# Reshaping a minibinder against endoribonuclease GhoS

The target, endoribonuclease GhoS: MSQSATTCFVVTFRYQEEGLADLAKLTGQLTLQGFVTSVADENGVPHELGSNSFALITPLDQEDVRQLAQKLGQVALGKAPEADIVTYEDYVKRLHTDT

The starting binder, a 94-residue helical miniprotein: SRESAERFVRRLMRELLDLFRRKRDPDEFIRSLEERLKKRARSEVYEFFIALARSLIEYRKKHPDLSPEELTEAFIRDHRFLFRRLIRYLARNQ

The predicted pose of the binder on its target:
Amino acid sequence: MSQSATTCFVVTFRYQEEGLADLAKLTGQLTLQGFVTSVADENGVPHELGSNSFALITPLDQEDVRQLAQKLGQVALGKAPEADIVTYEDYVKRLHTDT
Amino acid sequence: SRESAERFVRRLMRELLDLFRRKRDPDEFIRSLEERLKKRARSEVYEFFIALARSLIEYRKKHPDLSPEELTEAFIRDHRFLFRRLIRYLARNQ
Repeated sequence: MSQSATTCFVVTFRYQEEGLADLAKLTGQLTLQGFVTSVADENGVPHELGSNSFALITPLDQEDVRQLAQKLGQVALGKAPEADIVTYEDYVKRLHTDT
Repeated sequence: SRESAERFVRRLMRELLDLFRRKRDPDEFIRSLEERLKKRARSEVYEFFIALARSLIEYRKKHPDLSPEELTEAFIRDHRFLFRRLIRYLARNQ
């Protein structure tokens, strides 16, 4: 049986210069490190995350994921963006309450 | 129109991937892409495709064992949402 505990975290970035080129740079940096732009539901159907949101399935804890995301964001954007980290489960809860 | 924007994006994407396969040297790849974009794309579209091209170079470095076809398929899968965003952007600004 699998003995490694992993968590799916969703990172959402906030930064001042939100253009398509910046989003492309951010996407490139995060996906190179294993982040994804969609998450499959229980039926295997992929659902795209919101703009500036990326998911990572990882044994790292939340603070390690935050540090990683901010480092990658800084490389992509030239300055460290704000990064909000939640579990995928909490991300989905937020979507339902923010209707 | 959205159909016109989609055709434009598809054409530029095909040209990007064709250059990537033909120009194995990253500097030649980028220069060739810049030349093709220079008179065809507004600044934001230009920078968008340059960012994609640089990411594609890094994908190749990270995955040296993938064929060009496998590499571009993985790249497109990770970036599909961006192309839809670009198409919408272009359709609104026509």

The site centred on a target helix running through Ala24, Thr27, Thr31 and Leu32, with Leu20 at its start and loop residues such as Thr37 and Ser51 alongside. The starting binder laid its helix 3 along the stretch from Leu20 to Leu32, while its helix 4 covered Leu23 and Thr27 and reached across to target Thr37, Glu48 and Ser51.

All structures here were generated by a model, and all effects on binding were predicted from them rather than measured. Each trial made one or more swaps in the current lead, the best binder up to that point.

## 1. Ser55Asn

Ser55Asn was expected to strengthen the complex greatly. On binder helix 3, Ser55 had only grazed target Ala24 and Gly28. The longer asparagine hydrogen-bonded to the Ala24 backbone and rested against Gly28. Small target residues leave the main chain accessible, and the amide probably had just the reach to use it. Binder Ala51 lost its contact with Ala24, while binder Arg85 gained one with Leu20. This variant became the current lead.

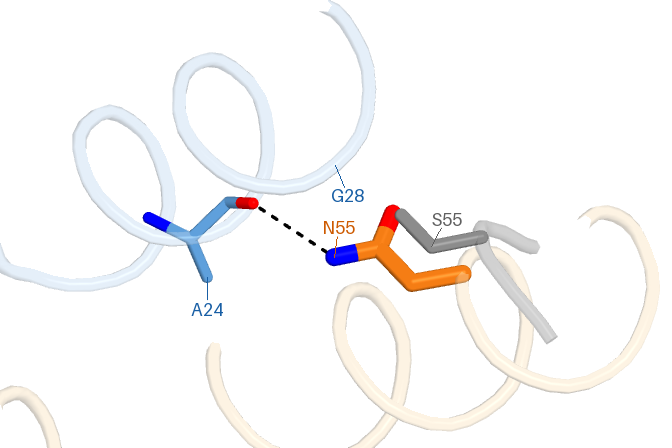
Ser55Asn beside target Ala24 and Gly28, with the old side chain in gray, the new one in orange and target residues in blue. In every panel, a dashed line is a polar contact in that particular model; some don't hold up in repeat predictions, and the text doesn't count them.

## 2. Phe48Leu + Asp78Tyr + Phe81Asn + Arg85Lys

Predicted affinity for this four-swap variant went up. On helix 3, Leu48 kept the contact with target Leu20 and traded Ala24 for Ala21, while binder Leu52 came to rest on Ala24. On helix 4, Tyr78 packed against both target Thr31 and Thr37, where aspartate had touched the first and made a backbone hydrogen bond to the second.

Asn81 gave up the phenylalanine's contacts with target Leu23, Thr27 and Thr37. It lay instead against target Glu48 and Ser51 and hydrogen-bonded to the Leu49 backbone. Lys85 kept the salt bridge to target Glu17 and the Leu20 contact, but lost the bond to Ser51. No single swap could be credited from this trial, and all four were carried forward.

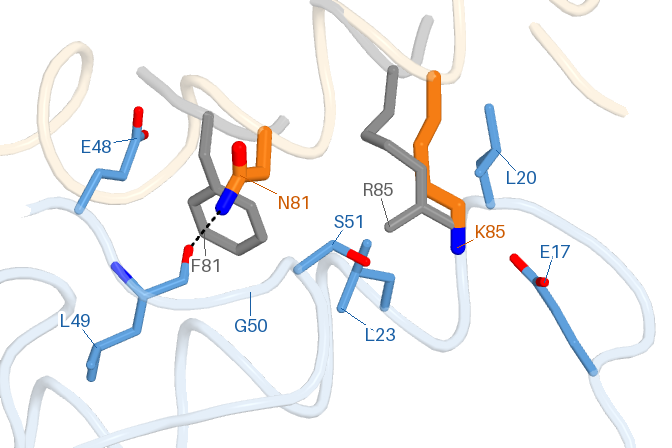
Phe81Asn and Arg85Lys with target Glu17, Leu20, Leu23 and the segment from Glu48 to Ser51.

## 3. Leu48Phe + Ala51Glu + Lys85Arg + Leu86Asn

Modelled binding after these swaps fell far below that of the current lead. The variant could not be placed reliably on the target, so there were no new contacts to read. Binder Phe48 and Arg85 had both been accommodated earlier, which casts some suspicion on the other two swaps. Glu51 put a charge where alanine had sat close to target Ala21, Ala24 and Lys25, and Asn86 replaced a leucine that had lain on target Leu20. The set was dropped.

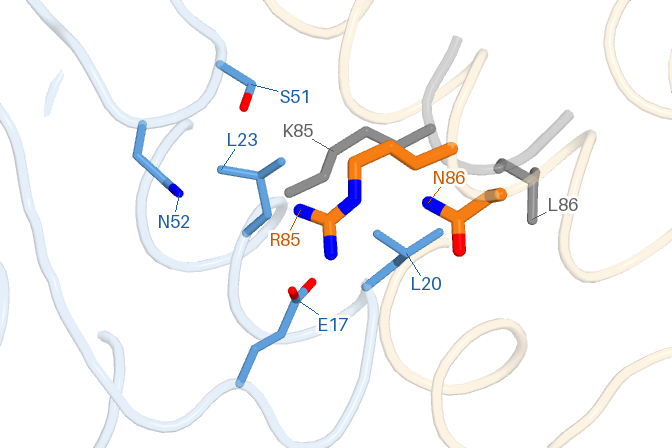
Lys85Arg and Leu86Asn, laid onto the earlier design's pose, near target Glu17, Leu20, Leu23 and Ser51.

## 4. Tyr78Ser + His79Ser

This pair made the binder, by prediction, bind much worse. Binder Tyr78 had covered target Thr31 and Thr37, and His79 had leaned on target Thr27. Ser78 only brushed those threonines, and Ser79 made no lasting contact. Threonine offers a methyl group for a ring to pack against, and the serines were probably too short to exploit it. Neither was kept.

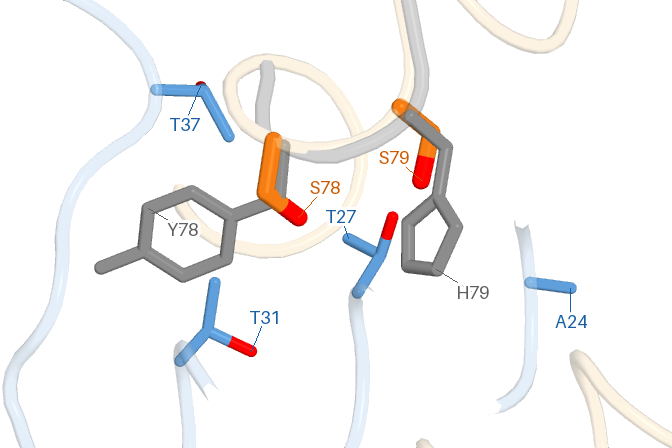
Tyr78Ser and His79Ser opposite target Ala24, Thr27, Thr31 and Thr37.

## 5. Asn81Lys

In the model, the Asn81Lys variant bound about as well as the current lead. Asparagine had bonded to the backbone of target Leu49, whereas lysine reached farther along, to the backbones of target Gly50, Ser51 and Ser53. Binder Arg80 also formed a salt bridge with target Glu48. The loop seemed to accept either polar side chain, and the extra bonds may have been offset by the cost of pinning down a flexible lysine. Asn81 stayed.

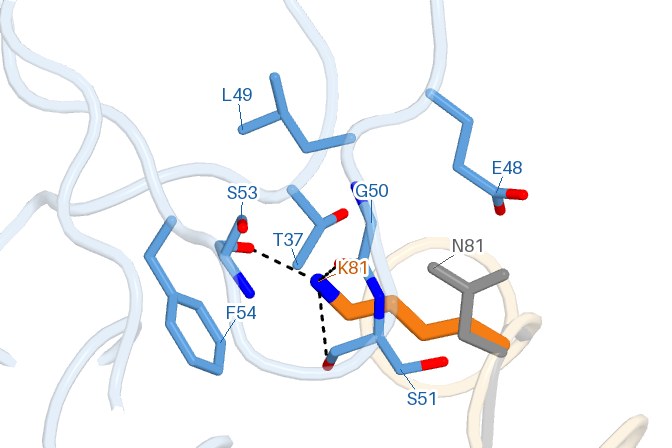
Asn81Lys beside target Glu48, Leu49, Gly50, Ser51 and Ser53.

## 6. Leu52Phe

The computed outcome for Leu52Phe was strongly negative for binding. On helix 3, Leu52 had packed against target Ala24, and with phenylalanine there the model found no dependable arrangement of the complex. An alanine lets the opposing helix come close, so a rigid ring may have lacked room, or it may have disturbed the binder's own packing. Leu52 was retained.

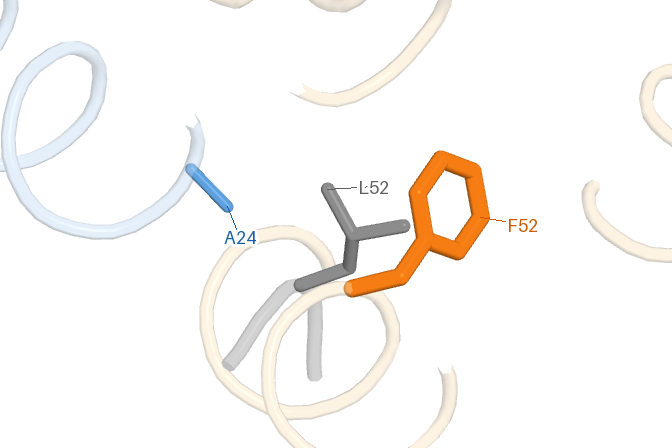
Leu52Phe, laid onto the earlier design's pose, next to target Ala24.

## 7. Asn55Tyr

Asn55Tyr was expected to weaken the complex. Tyrosine packed on target Gly28 and Leu32 and hydrogen-bonded to Thr31, but the bond to the Ala24 backbone disappeared, as did binder Leu52's contact with Ala24. The new contacts evidently did not make up for the old, perhaps because the ring held helix 3 away from the target. The lead kept Asn55.

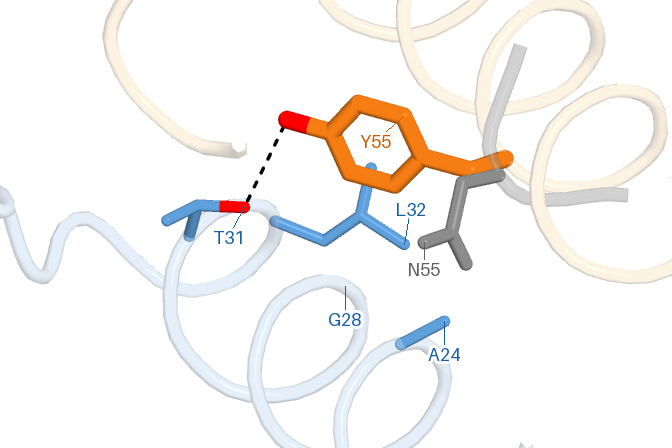
Asn55Tyr against target Ala24, Gly28, Thr31 and Leu32.

## 8. Tyr78Ser

Predicted affinity for Tyr78Ser alone went down. Serine still touched target Thr31 but no longer packed on Thr37, and binder Leu52 came off Ala24. This isolated a contribution from the tyrosine. The drop was smaller than in trial 4, which suggested that binder His79 also mattered, at least once the tyrosine was gone. The swap was discarded.

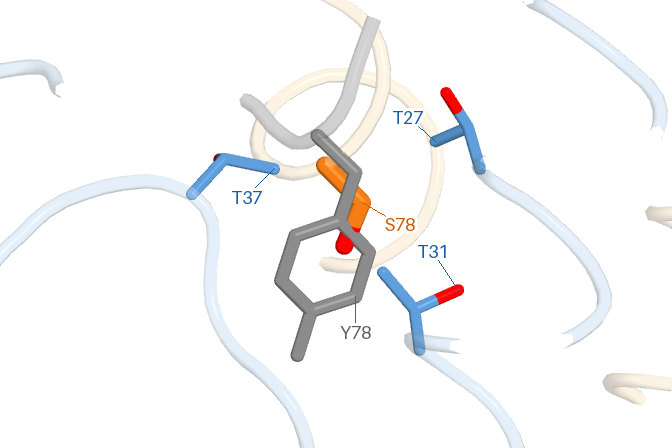
Tyr78Ser with target Thr27, Thr31 and Thr37.

## 9. Leu33Phe + Tyr78Pro

Per the model, binding after Leu33Phe + Tyr78Pro moved downward. Binder position 33, on helix 2, had no steady contact with the target in either form. Pro78, like serine, held on to target Thr31 and lost Thr37. Binder Leu52, Arg80 and Leu86 also lost contacts, while Glu44 and Tyr89 picked up target Leu20. Losing the tyrosine was a plausible cause, though an effect of Phe33 on the fold could not be excluded. The current lead stood.

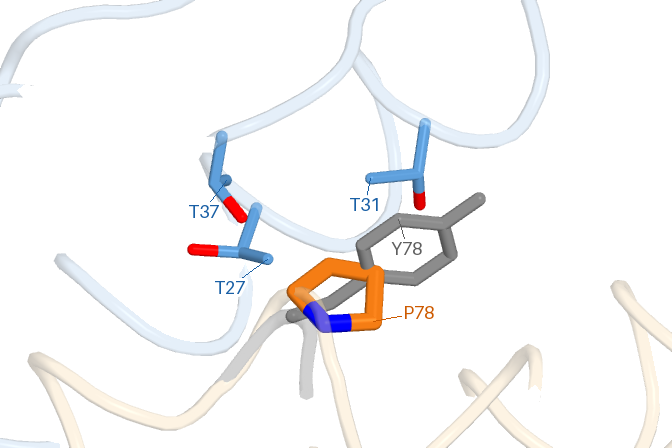
Tyr78Pro with target Thr27, Thr31 and Thr37.

## 10. Asn55Phe

Asn55Phe gave a binder predicted to hold the target less well. Phenylalanine lay on target Gly28 but had no way to bond to the Ala24 backbone. Binder Leu52 again left Ala24, and Tyr89 replaced Leu86 against target Leu20. Together with the serine and tyrosine results, this pointed to a compact side chain that could still reach the backbone, and Asn55 remained.

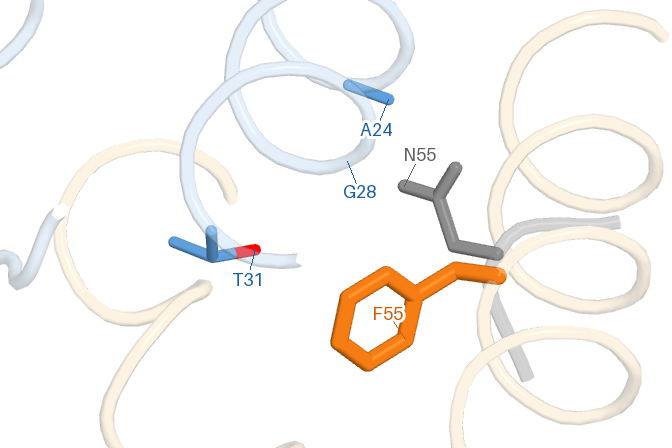
Asn55Phe facing target Ala24, Gly28 and Thr31.

## 11. Glu58Arg

The Glu58Arg variant was predicted to bind about as avidly as the current lead. Both side chains packed on target Leu32 from helix 3. That contact was presumably made by their aliphatic stems, which would explain why reversing the charge mattered so little. The swap was not adopted.

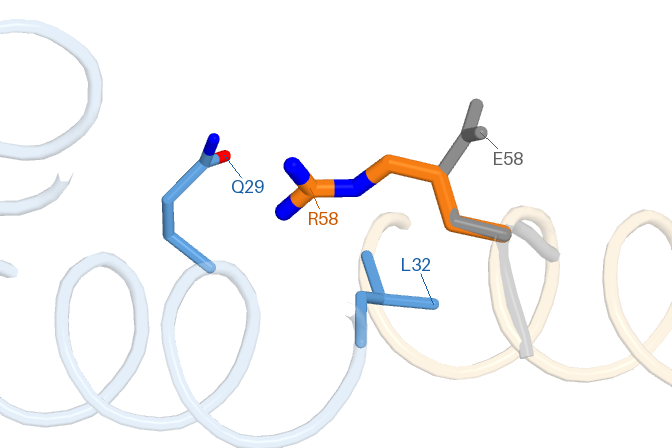
Glu58Arg near target Gln29 and Leu32.

## 12. Lys62Phe + Leu82Met

Computed against the current lead, Lys62Phe + Leu82Met was sharply negative for binding. Binder Lys62 had packed on target Leu32 and hydrogen-bonded to its backbone, and phenylalanine did neither. On helix 4, Met82 kept target Ala24 but exchanged Leu23 for Thr27. Binder Tyr78 lost both its threonines and Leu52 lost Ala24, despite gains by Glu44, Arg80 and Lys85. The binder appeared to have shifted as a whole, and the blame could not be divided between the swaps. Both were dropped.

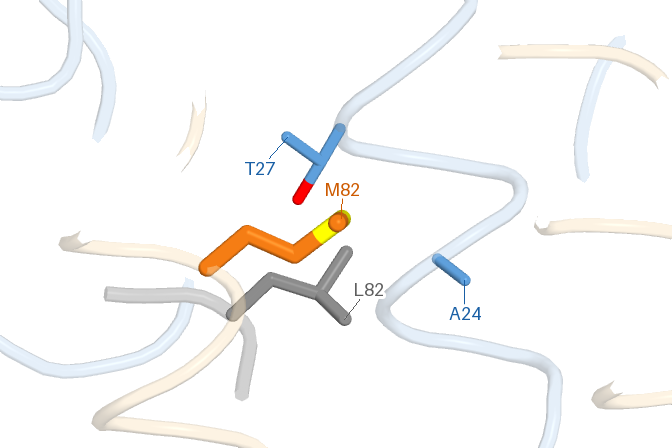
Leu82Met near target Ala24 and Thr27, with the old binder laid onto the new pose.

## 13. Tyr78Trp

Tyr78Trp was expected to leave the strength of the complex essentially unchanged. Tryptophan spanned target Thr31 and Thr37 as tyrosine had, although binder Lys62 lost its bond to the Leu32 backbone. A broad aromatic face therefore seemed more important here than the tyrosine hydroxyl. With nothing gained, Tyr78 stayed.

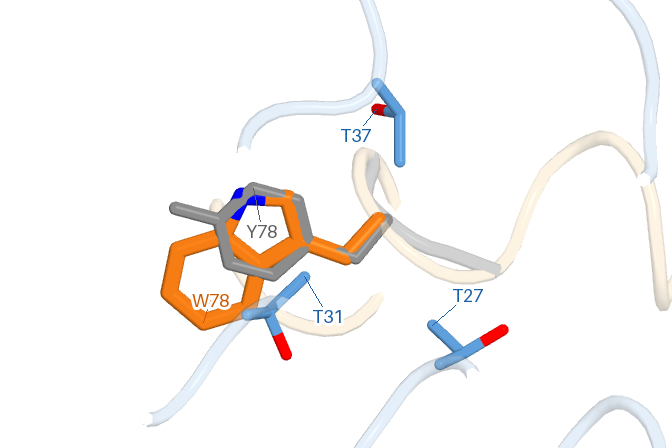
Tyr78Trp over target Thr27, Thr31 and Thr37.

## 14. Glu58Asp + Arg77His + Leu82Phe + Lys85Arg

Predicted affinity for this variant went down steeply. Yet binder Asp58 still packed on target Leu32, His77 only skimmed the Thr37 region as arginine had, and Phe82 still met Leu23 and Ala24. Arg85 kept the salt bridge to target Glu17 and traded the Leu20 contact for a bond to target Ser51. Binder Arg80 and Arg84 both let go of target Glu48. That loss, or crowding by Phe82, may have contributed, but the contacts did not fully explain so large a fall. None of the swaps was kept.

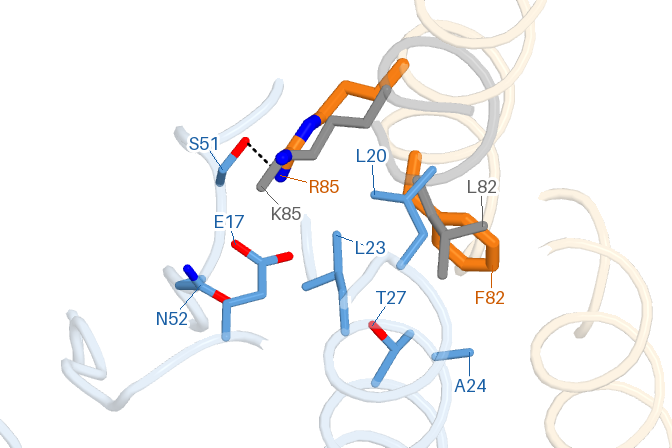
Lys85Arg and Leu82Phe with target Glu17, Leu20, Leu23, Ala24, Thr27 and Ser51.

## 15. Tyr78Arg

Modelled binding after Tyr78Arg moved downward. Arginine packed on target Thr31 but missed Thr37, just as serine and proline had. Length was apparently no substitute for a ring wide enough to cover both threonines, and the lead kept its tyrosine.

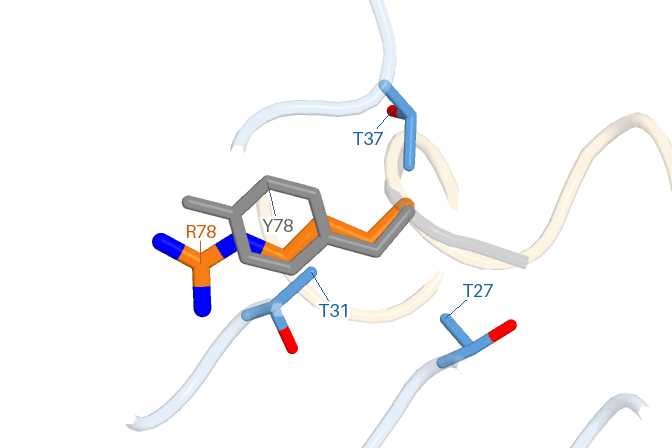
Tyr78Arg beside target Thr27, Thr31 and Thr37.

## 16. Leu82Pro + Leu86Ala

These two swaps made the binder bind better in the model. Both shrank side chains on helix 4. Pro82 preserved the packing on target Leu23 and Ala24, while Ala86 only just reached Leu20. Elsewhere, binder Glu44 settled on target Leu20, Asn55 regained Gly28, and Tyr78 extended to Val36. Binder Asn81 lost its bond to the Leu49 backbone, and Arg80 its packing on target Glu48.

Less bulk may have let the binder seat more closely, or proline may have bent the helix usefully. Proline is usually costly within a helix, and neither swap was tested alone, so both readings remain tentative. The variant became the current lead.

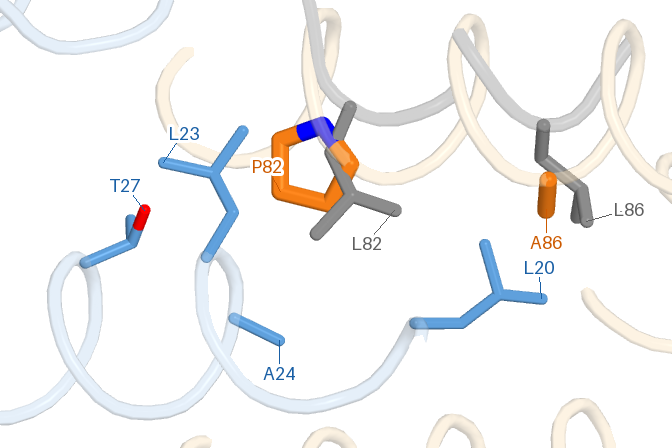
Leu82Pro and Leu86Ala against target Leu20, Leu23, Ala24 and Thr27.

## 17. Leu48Tyr + Ala51Leu + Asn55Thr + Tyr59Phe

This variant was predicted to bind far less avidly than the current lead. All four swaps lay on helix 3. Tyr48 contacted target Leu20 and Ala24 in place of Ala21, Leu51 spread from Lys25 onto Ala21 and Ala24, and Phe59 packed more firmly on Thr31 and Leu32. Thr55, however, lost the Ala24 backbone bond and Gly28, touching Leu32 instead.

Binder Lys62 also lost its backbone bond and Tyr78 its packing on target Thr37, although helix 4 made new backbone bonds to Thr37 and Leu49. Losing Asn55 while adding bulk near Ala24 fitted the earlier pattern, but no one swap could be blamed. The set was rejected.

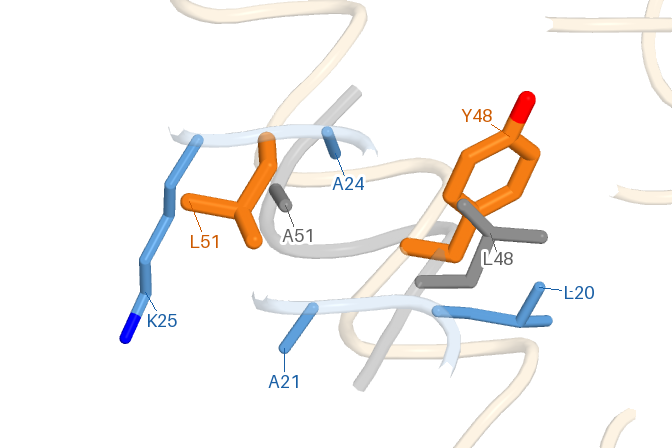
Ala51Leu and Leu48Tyr facing target Leu20, Ala21, Ala24 and Lys25.

## 18. Glu44Asp + Lys62Leu

The computed outcome for Glu44Asp + Lys62Leu was flat for binding. The shorter Asp44 withdrew to the margin of target Leu20. Leu62 kept the packing on target Leu32 without the backbone bond, and binder Tyr59 gained a hydrogen bond to Thr31 and a contact with Leu32. Those gains may have balanced the losses. The current lead was left as it was.

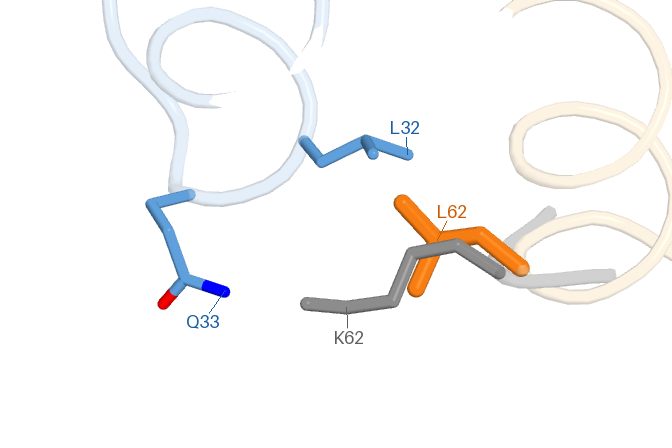
Lys62Leu beside target Leu32 and Gln33.

## The final design

The best design overall came from trial 16: SRESAERFVRRLMRELLDLFRRKRDPDEFIRSLEERLKKRARSEVYELFIALARNLIEYRKKHPDLSPEELTEAFIRYHRNPFRKAIRYLARNQ

It carried Phe48Leu + Ser55Asn + Asp78Tyr + Phe81Asn + Leu82Pro + Arg85Lys + Leu86Ala. It was predicted to bind far better than the starting binder, and its interface was modelled with confidence.

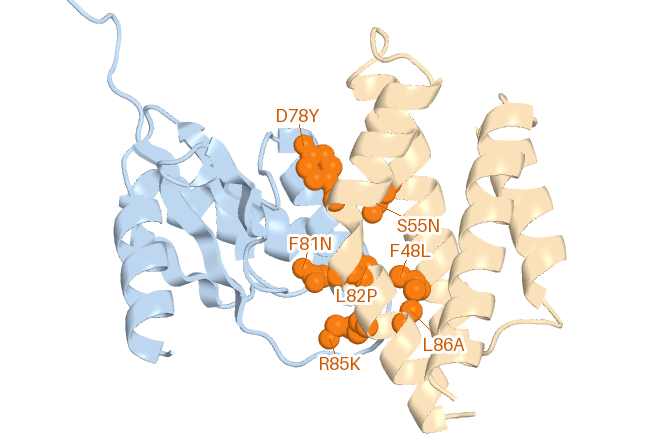
The whole final complex, with the target in pale blue, the binder in pale orange and the side chains that differ from the start as orange spheres.

## What GhoS wants from a binder

The predictions most clearly favored two features. One was asparagine at binder position 55, bonded to the backbone of target Ala24 and lying over Gly28. The other was tyrosine or tryptophan at binder position 78, spanning target Thr31 and Thr37, with His79 beside it on Thr27.

Around target Ala24, the model preferred modest side chains: the final binder had Leu48, Ala51, Leu52 and Pro82, the last supported only in combination with Ala86. It paired Lys85 with target Glu17 and Leu20, and Arg80 and Arg84 with target Glu48, though these were never tested singly. The edges were more forgiving. Binder position 81 took asparagine or lysine against the target loop, while position 58 took either charge and position 62 tolerated leucine (alongside Asp44), each still packing on target Leu32.

The predictions argued against aromatic rings at binder positions 52 and 55, and against serine or arginine at position 78. Methionine or phenylalanine at position 82 also deserves caution, although each was seen only alongside other swaps.